Biochemist: What surface does this nanobody cover on its target, a KTSC domain-containing protein from Terrilactibacillus?

The target sequence is: MVMNYTTFNRALSELTSFDTIGYDRKTMQLKVLFFDGSTKIFTEVAEKIIYEFLLTDDKENYYQTTLRQFPTL

The starting nanobody is: QVQLVESGGGSVQAGGSLRLSCAASGSISSNYTAGWFRQAPGKEREGVAALVIPFGLTYYANSVKGRFTVSLDNAKNTVYLQMNSLKPEDTALYYCAAAEGFIFRLLDEEEYDYWGQGTQVTVSA

Structural biologist: It covers a helical face running from Glu47 to Leu55, neighboring strands that carry Asn4 to Thr7, Ile21 and Tyr23, and Arg25 in a loop. Numbering is sequential along each chain, not an antibody scheme. All structures and binding outcomes here are computed, not measured.

Biochemist: What happens with F104I and L106V together in the binder's CDR3?

Structural biologist: Phe104 lies against the target's Asn4, Tyr5, Thr6, Ile21, Gly22, Tyr23 and Leu54, while Leu106 grazes its Tyr51 and Leu55. The design ranks far worse than the start, with no reliable binding pose. Losing the ring's broad contact is a plausible cause, but the substitutions aren't separated.

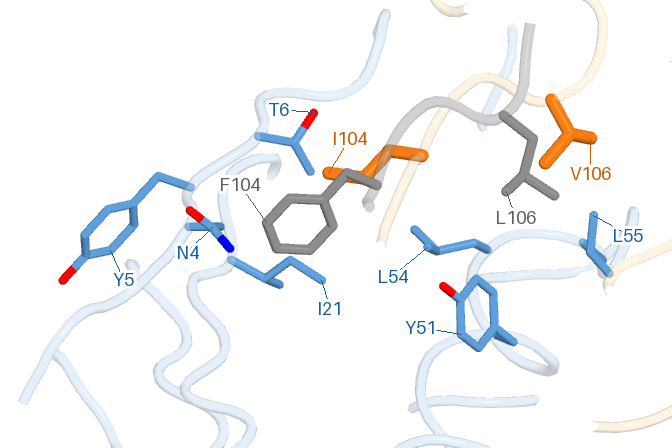
F104I and L106V near target Tyr5, Ile21, Tyr51 and Leu54, with old side chains gray, new ones orange and target residues blue. Dashes in these pictures mark polar contacts in a single prediction; the discussion ignores those that don't recur across predictions.

Biochemist: And N31D, in CDR1?

Structural biologist: Asn31 hydrogen-bonds to the target's Arg25. Predicted binding is stronger, and this design becomes the incumbent. Asp31 forms a salt bridge with Arg25, which probably outweighs the like charge of target Glu47 nearby. The binder's Leu106 also settles against target Leu55.

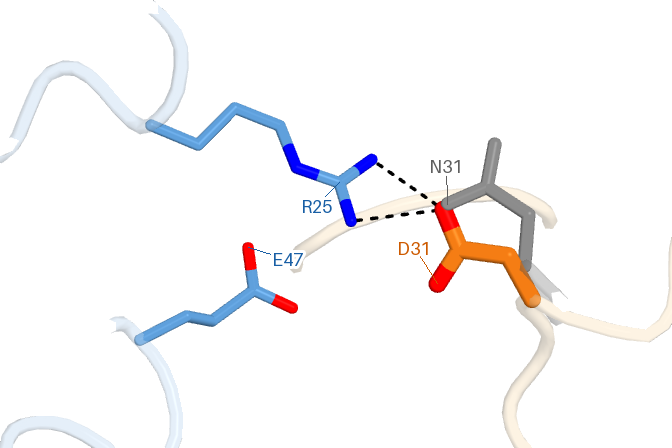
N31D with target Arg25 and Glu47.

Biochemist: What about F55Y, in CDR2?

Structural biologist: Phe55 rests on Glu47, Lys48 and Tyr51 of the target helix. The design ranks better and takes over as incumbent. Tyrosine keeps those contacts and adds a hydrogen bond to Glu47, so its hydroxyl likely supplies the gain.

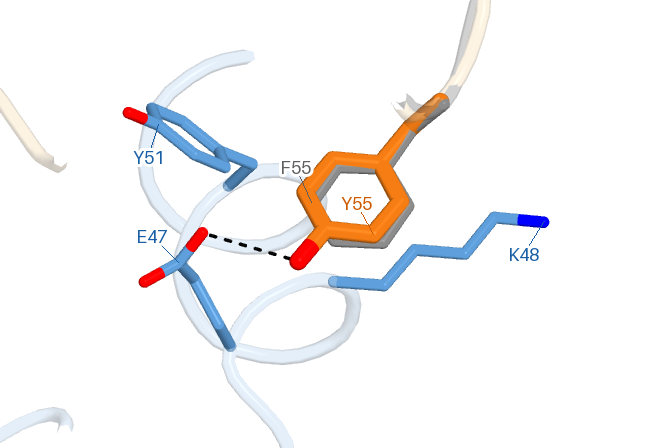
F55Y with target Glu47, Lys48 and Tyr51.

Biochemist: How does F104V fare on its own?

Structural biologist: Phe104 spans the target's strand residues and reaches its Leu54. This design is expected to be a much weaker binder than the incumbent, and it has no dependable pose. Valine is hydrophobic too, but presumably too short to cover that surface, which fits the earlier isoleucine design.

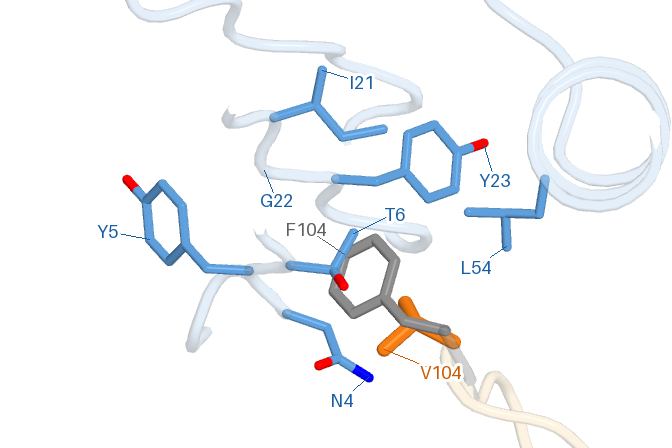
F104V with target Asn4, Tyr5, Thr6, Ile21, Tyr23 and Leu54.

Biochemist: Suppose D31P is paired with Y59V.

Structural biologist: Asp31 holds the salt bridge to target Arg25, and Tyr59 in CDR2 touches target Leu55. The pair is predicted to bind worse, so neither is kept. Pro31 only brushes Arg25 and Glu47, while Val59 still meets Leu55. The binder's Leu57 gains target Glu52, and its Phe102 loses Arg25. I suspect the missing salt bridge, though either substitution could contribute.

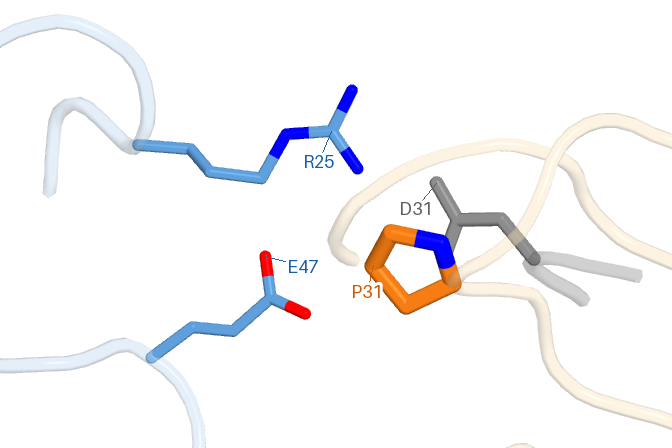
D31P with target Arg25 and Glu47.

Biochemist: What does Y59T do?

Structural biologist: It replaces the ring lying against target Leu55. Predicted binding is about the same, and the incumbent stays. Threonine also reaches Leu55, suggesting that this contact doesn't need an aromatic side chain.

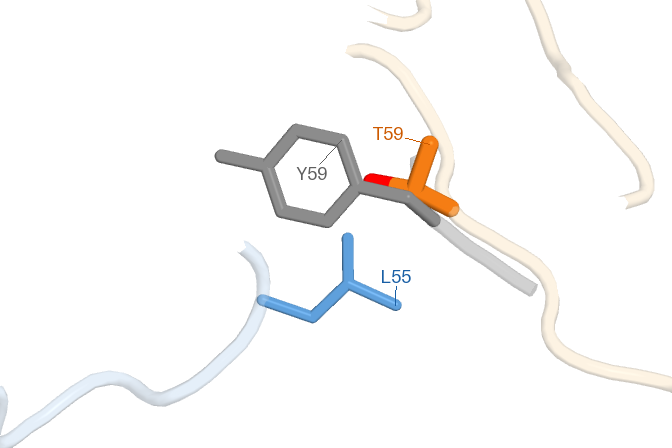
Y59T with target Leu55.

Biochemist: And Y59I combined with G101W?

Structural biologist: Tyr59 contacts target Leu55, and Gly101 in CDR3 skims target Arg25 and Tyr51. This ranks far worse than the incumbent. The pose shifts: Trp101 meets target Val2, and Ile59 has no consistent partner. Backbone hydrogen bonds form to the target's Arg25 and Asn4, but the binder loses its Asp31 salt bridge and Tyr55 hydrogen bond. Tryptophan may not fit where glycine sat, although its effect isn't isolated.

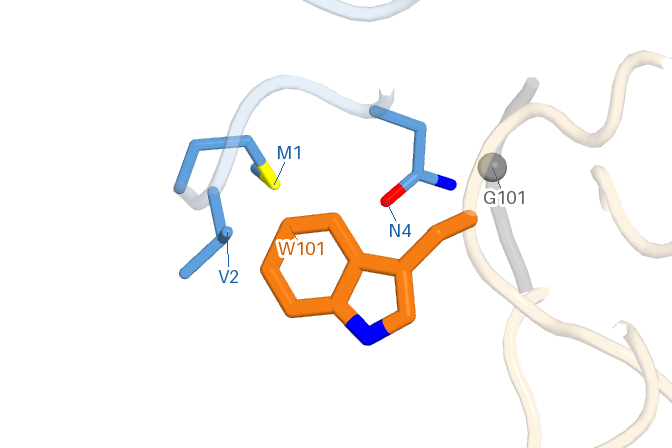
G101W with target Met1, Val2 and Asn4, the old binder laid onto the new pose.

Biochemist: How about L57F, in CDR2?

Structural biologist: Leu57 sits against the target's Tyr51 and Leu55. Predicted binding is much weaker, so leucine stays. Phe57 keeps both partners and adds target Lys48 and Glu52, yet the binder's Leu106 loses Leu55. The ring may crowd its neighbors on the helix, so touching more residues needn't mean fitting better.

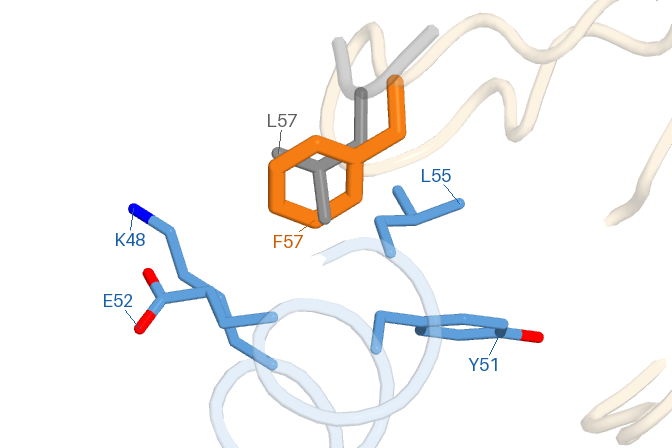
L57F with target Lys48, Tyr51, Glu52 and Leu55.

Biochemist: What if A34V accompanies Y59T?

Structural biologist: Ala34 in CDR1 makes no consistent contact with the target, and Tyr59 touches its Leu55. The design is expected to be a stronger binder, and both substitutions enter the incumbent. Thr59 keeps Leu55, while Val34 stays off the target. Since Y59T alone changed little, the gain seems to need Val34. The contacts don't explain it, though firmer support for the loops is possible.

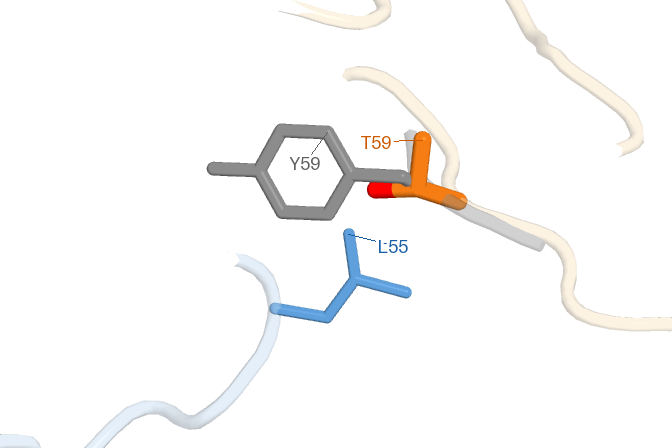
Y59T with target Leu55.

Biochemist: What comes of Y55W?

Structural biologist: Tyr55 hydrogen-bonds to target Glu47 and lies along Lys48 and Tyr51. With tryptophan the design ranks worse and is set aside. The larger ring touches the same residues but lacks the hydrogen bond. As with phenylalanine, that probably explains tyrosine's advantage.

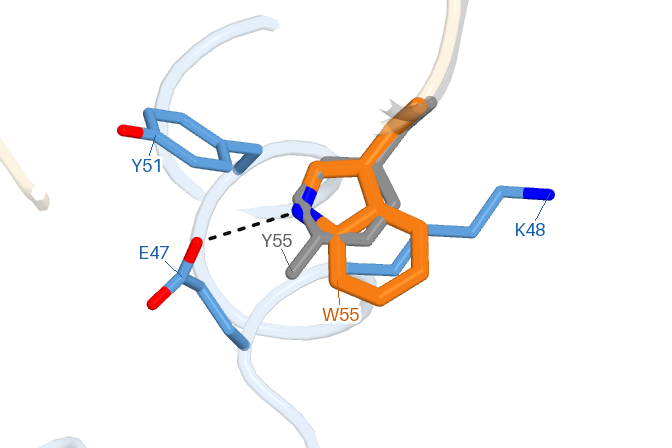
Y55W with target Glu47, Lys48 and Tyr51.

Biochemist: And L57R with G101L?

Structural biologist: In the incumbent, Leu57 contacts target Tyr51, and Gly101 lightly touches target Arg25 and Tyr51. The design is predicted to bind far worse, so both original residues remain. Arg57 meets target Leu55 instead of Tyr51, Leu101 only grazes Arg25, and the binder's Asp31 is no longer close to target Glu47. A charge on a hydrophobic patch or bulk in place of glycine could each be responsible.

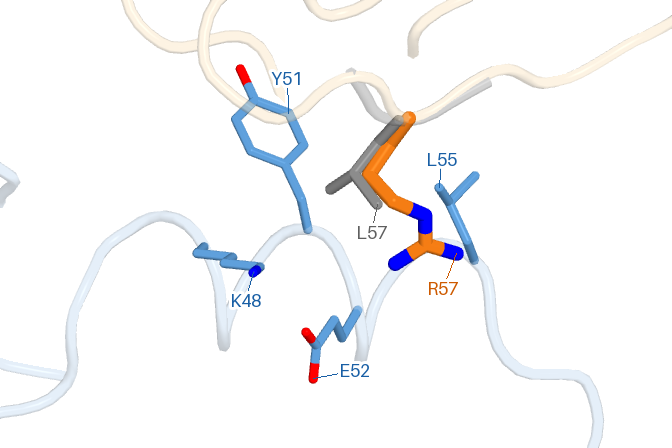
L57R with target Lys48, Tyr51, Glu52 and Leu55.

Biochemist: What is the result of Y55L plus F102N?

Structural biologist: Tyr55 has its hydrogen bond and ring contacts on the target helix. Phe102 in CDR3 nestles among the target's Tyr23, Arg25, Glu47, Ile50, Tyr51 and Leu54. The pair ranks far below the incumbent, and no trustworthy pose emerges. Both rings go, and polar asparagine seems ill suited to a largely hydrophobic site, but I can't apportion the loss.

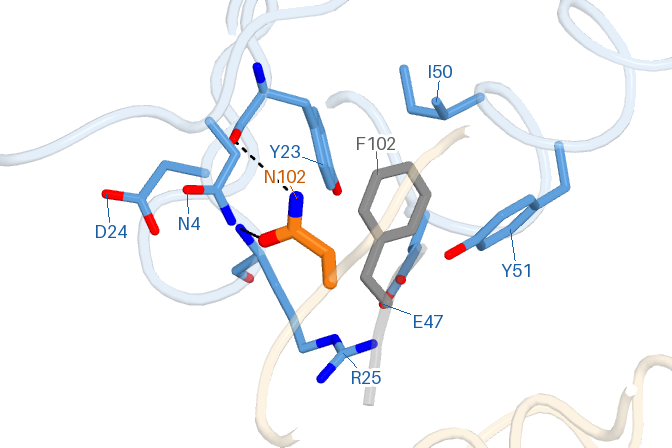
F102N with target Tyr23, Arg25, Glu47, Ile50 and Tyr51.

Biochemist: What about Y55R alone?

Structural biologist: Tyr55, again, bonds to target Glu47 and covers Lys48 and Tyr51. Predicted binding is far weaker, and tyrosine stays. Despite its opposite charge, Arg55 scarcely reaches Glu47. The pose moves, with the binder's Thr59 losing target Leu55, and its Phe102 giving up target Ile50 to Phe104 while gaining a backbone hydrogen bond to target Asn4. A flexible cation apparently can't replace a ring here, perhaps partly because Lys48 is positive too.

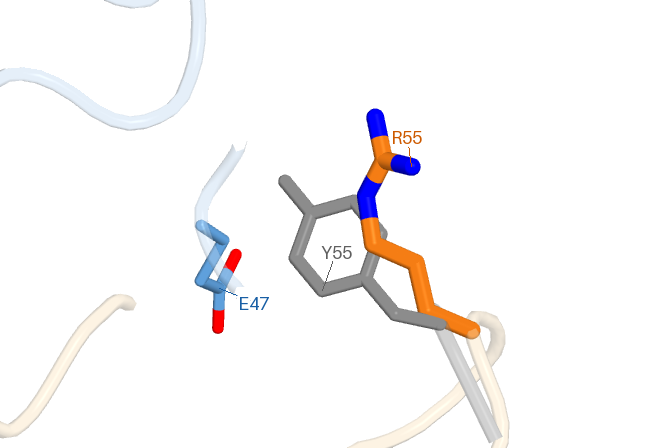
Y55R with target Glu47, the old binder laid onto the new pose.

Biochemist: How does D31Y compare?

Structural biologist: Asp31 pairs with the target's Arg25, close to its Glu47. Against the incumbent, this is expected to be a far weaker binder. Tyr31 finds no stable partner, and the binder's Phe102 loses target Leu54. Together with asparagine and proline, this suggests that the position is best served by a short side chain able to bond with Arg25.

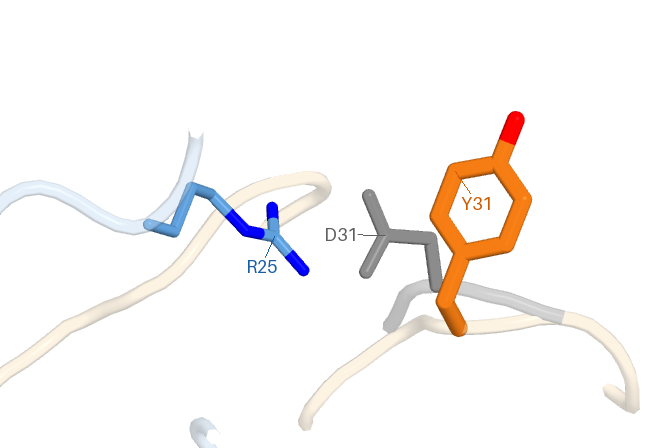
D31Y with target Arg25.

Biochemist: And F102V?

Structural biologist: Phe102 fills the site lined by target Tyr23, Ile50, Tyr51 and Leu54, with Arg25 and Glu47 alongside. The design ranks much worse and isn't kept. Valine retains only Arg25 and Glu47, and the binder's Phe104 loses target Ile21. The likely problem is reach, since valine leaves the hydrophobic part unfilled.

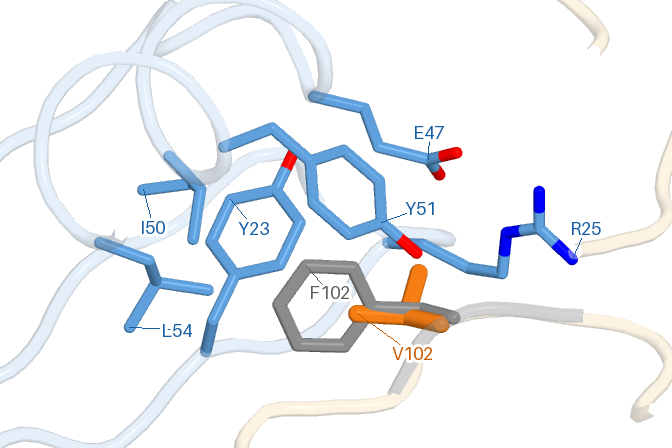
F102V with target Tyr23, Arg25, Glu47, Ile50, Tyr51 and Leu54.

Biochemist: What does L106F do?

Structural biologist: Leu106 leans on the target's Tyr51 and Leu55. Predicted binding is weaker than the incumbent's. Phe106 adds target Leu54, but the binder's Phe102 loses that residue, Phe104 loses target Ile21, and the backbone hydrogen bond from binder Ile103 to target Tyr51 disappears. The extra bulk seems to displace the rest of CDR3.

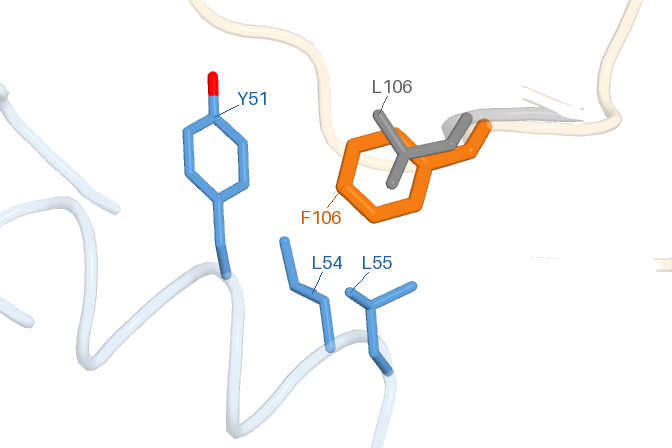
L106F with target Tyr51, Leu54 and Leu55.

Biochemist: Which design comes out best overall?

Structural biologist: The one carrying N31D, A34V, F55Y and Y59T. It ranks far better than the start, and its interface is predicted with confidence.

Its sequence is: QVQLVESGGGSVQAGGSLRLSCAASGSISSDYTVGWFRQAPGKEREGVAALVIPYGLTTYANSVKGRFTVSLDNAKNTVYLQMNSLKPEDTALYYCAAAEGFIFRLLDEEEYDYWGQGTQVTVSA

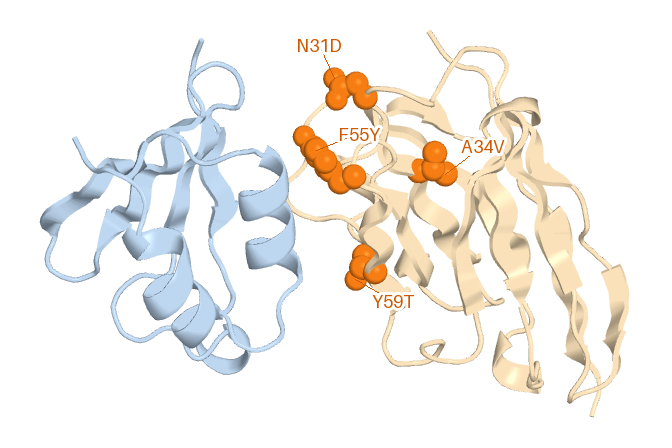
The whole final complex, with the target pale blue, the binder pale orange and side chains that differ from the start as orange spheres.

Biochemist: So what does this target want from a binder?

Structural biologist: The predictions favor two aromatic anchors in CDR3: Phe102 between the target's helix and Tyr23, and Phe104 across its strands. Beside them, the binder's Ile103 makes a backbone hydrogen bond to target Tyr51, and its Arg105 bonds to the backbone of target Thr7, though neither position is varied.

For the charged residues, they favor aspartate at binder position 31, facing target Arg25, and tyrosine at 55, which offers both a ring for the helix and a hydroxyl for target Glu47. Around target Tyr51 and Leu55, moderately sized hydrophobic residues suit the binder, as with Val52, Leu57 and Leu106. Position 59 accepts threonine or tyrosine, and valine at 34 appears to help indirectly.

They argue against shrinking either anchor, putting phenylalanine at 57 or 106, or giving up the bonds to Arg25 and Glu47. Glycine looks the safer choice at binder position 101, although its bulkier replacements appear only alongside other substitutions.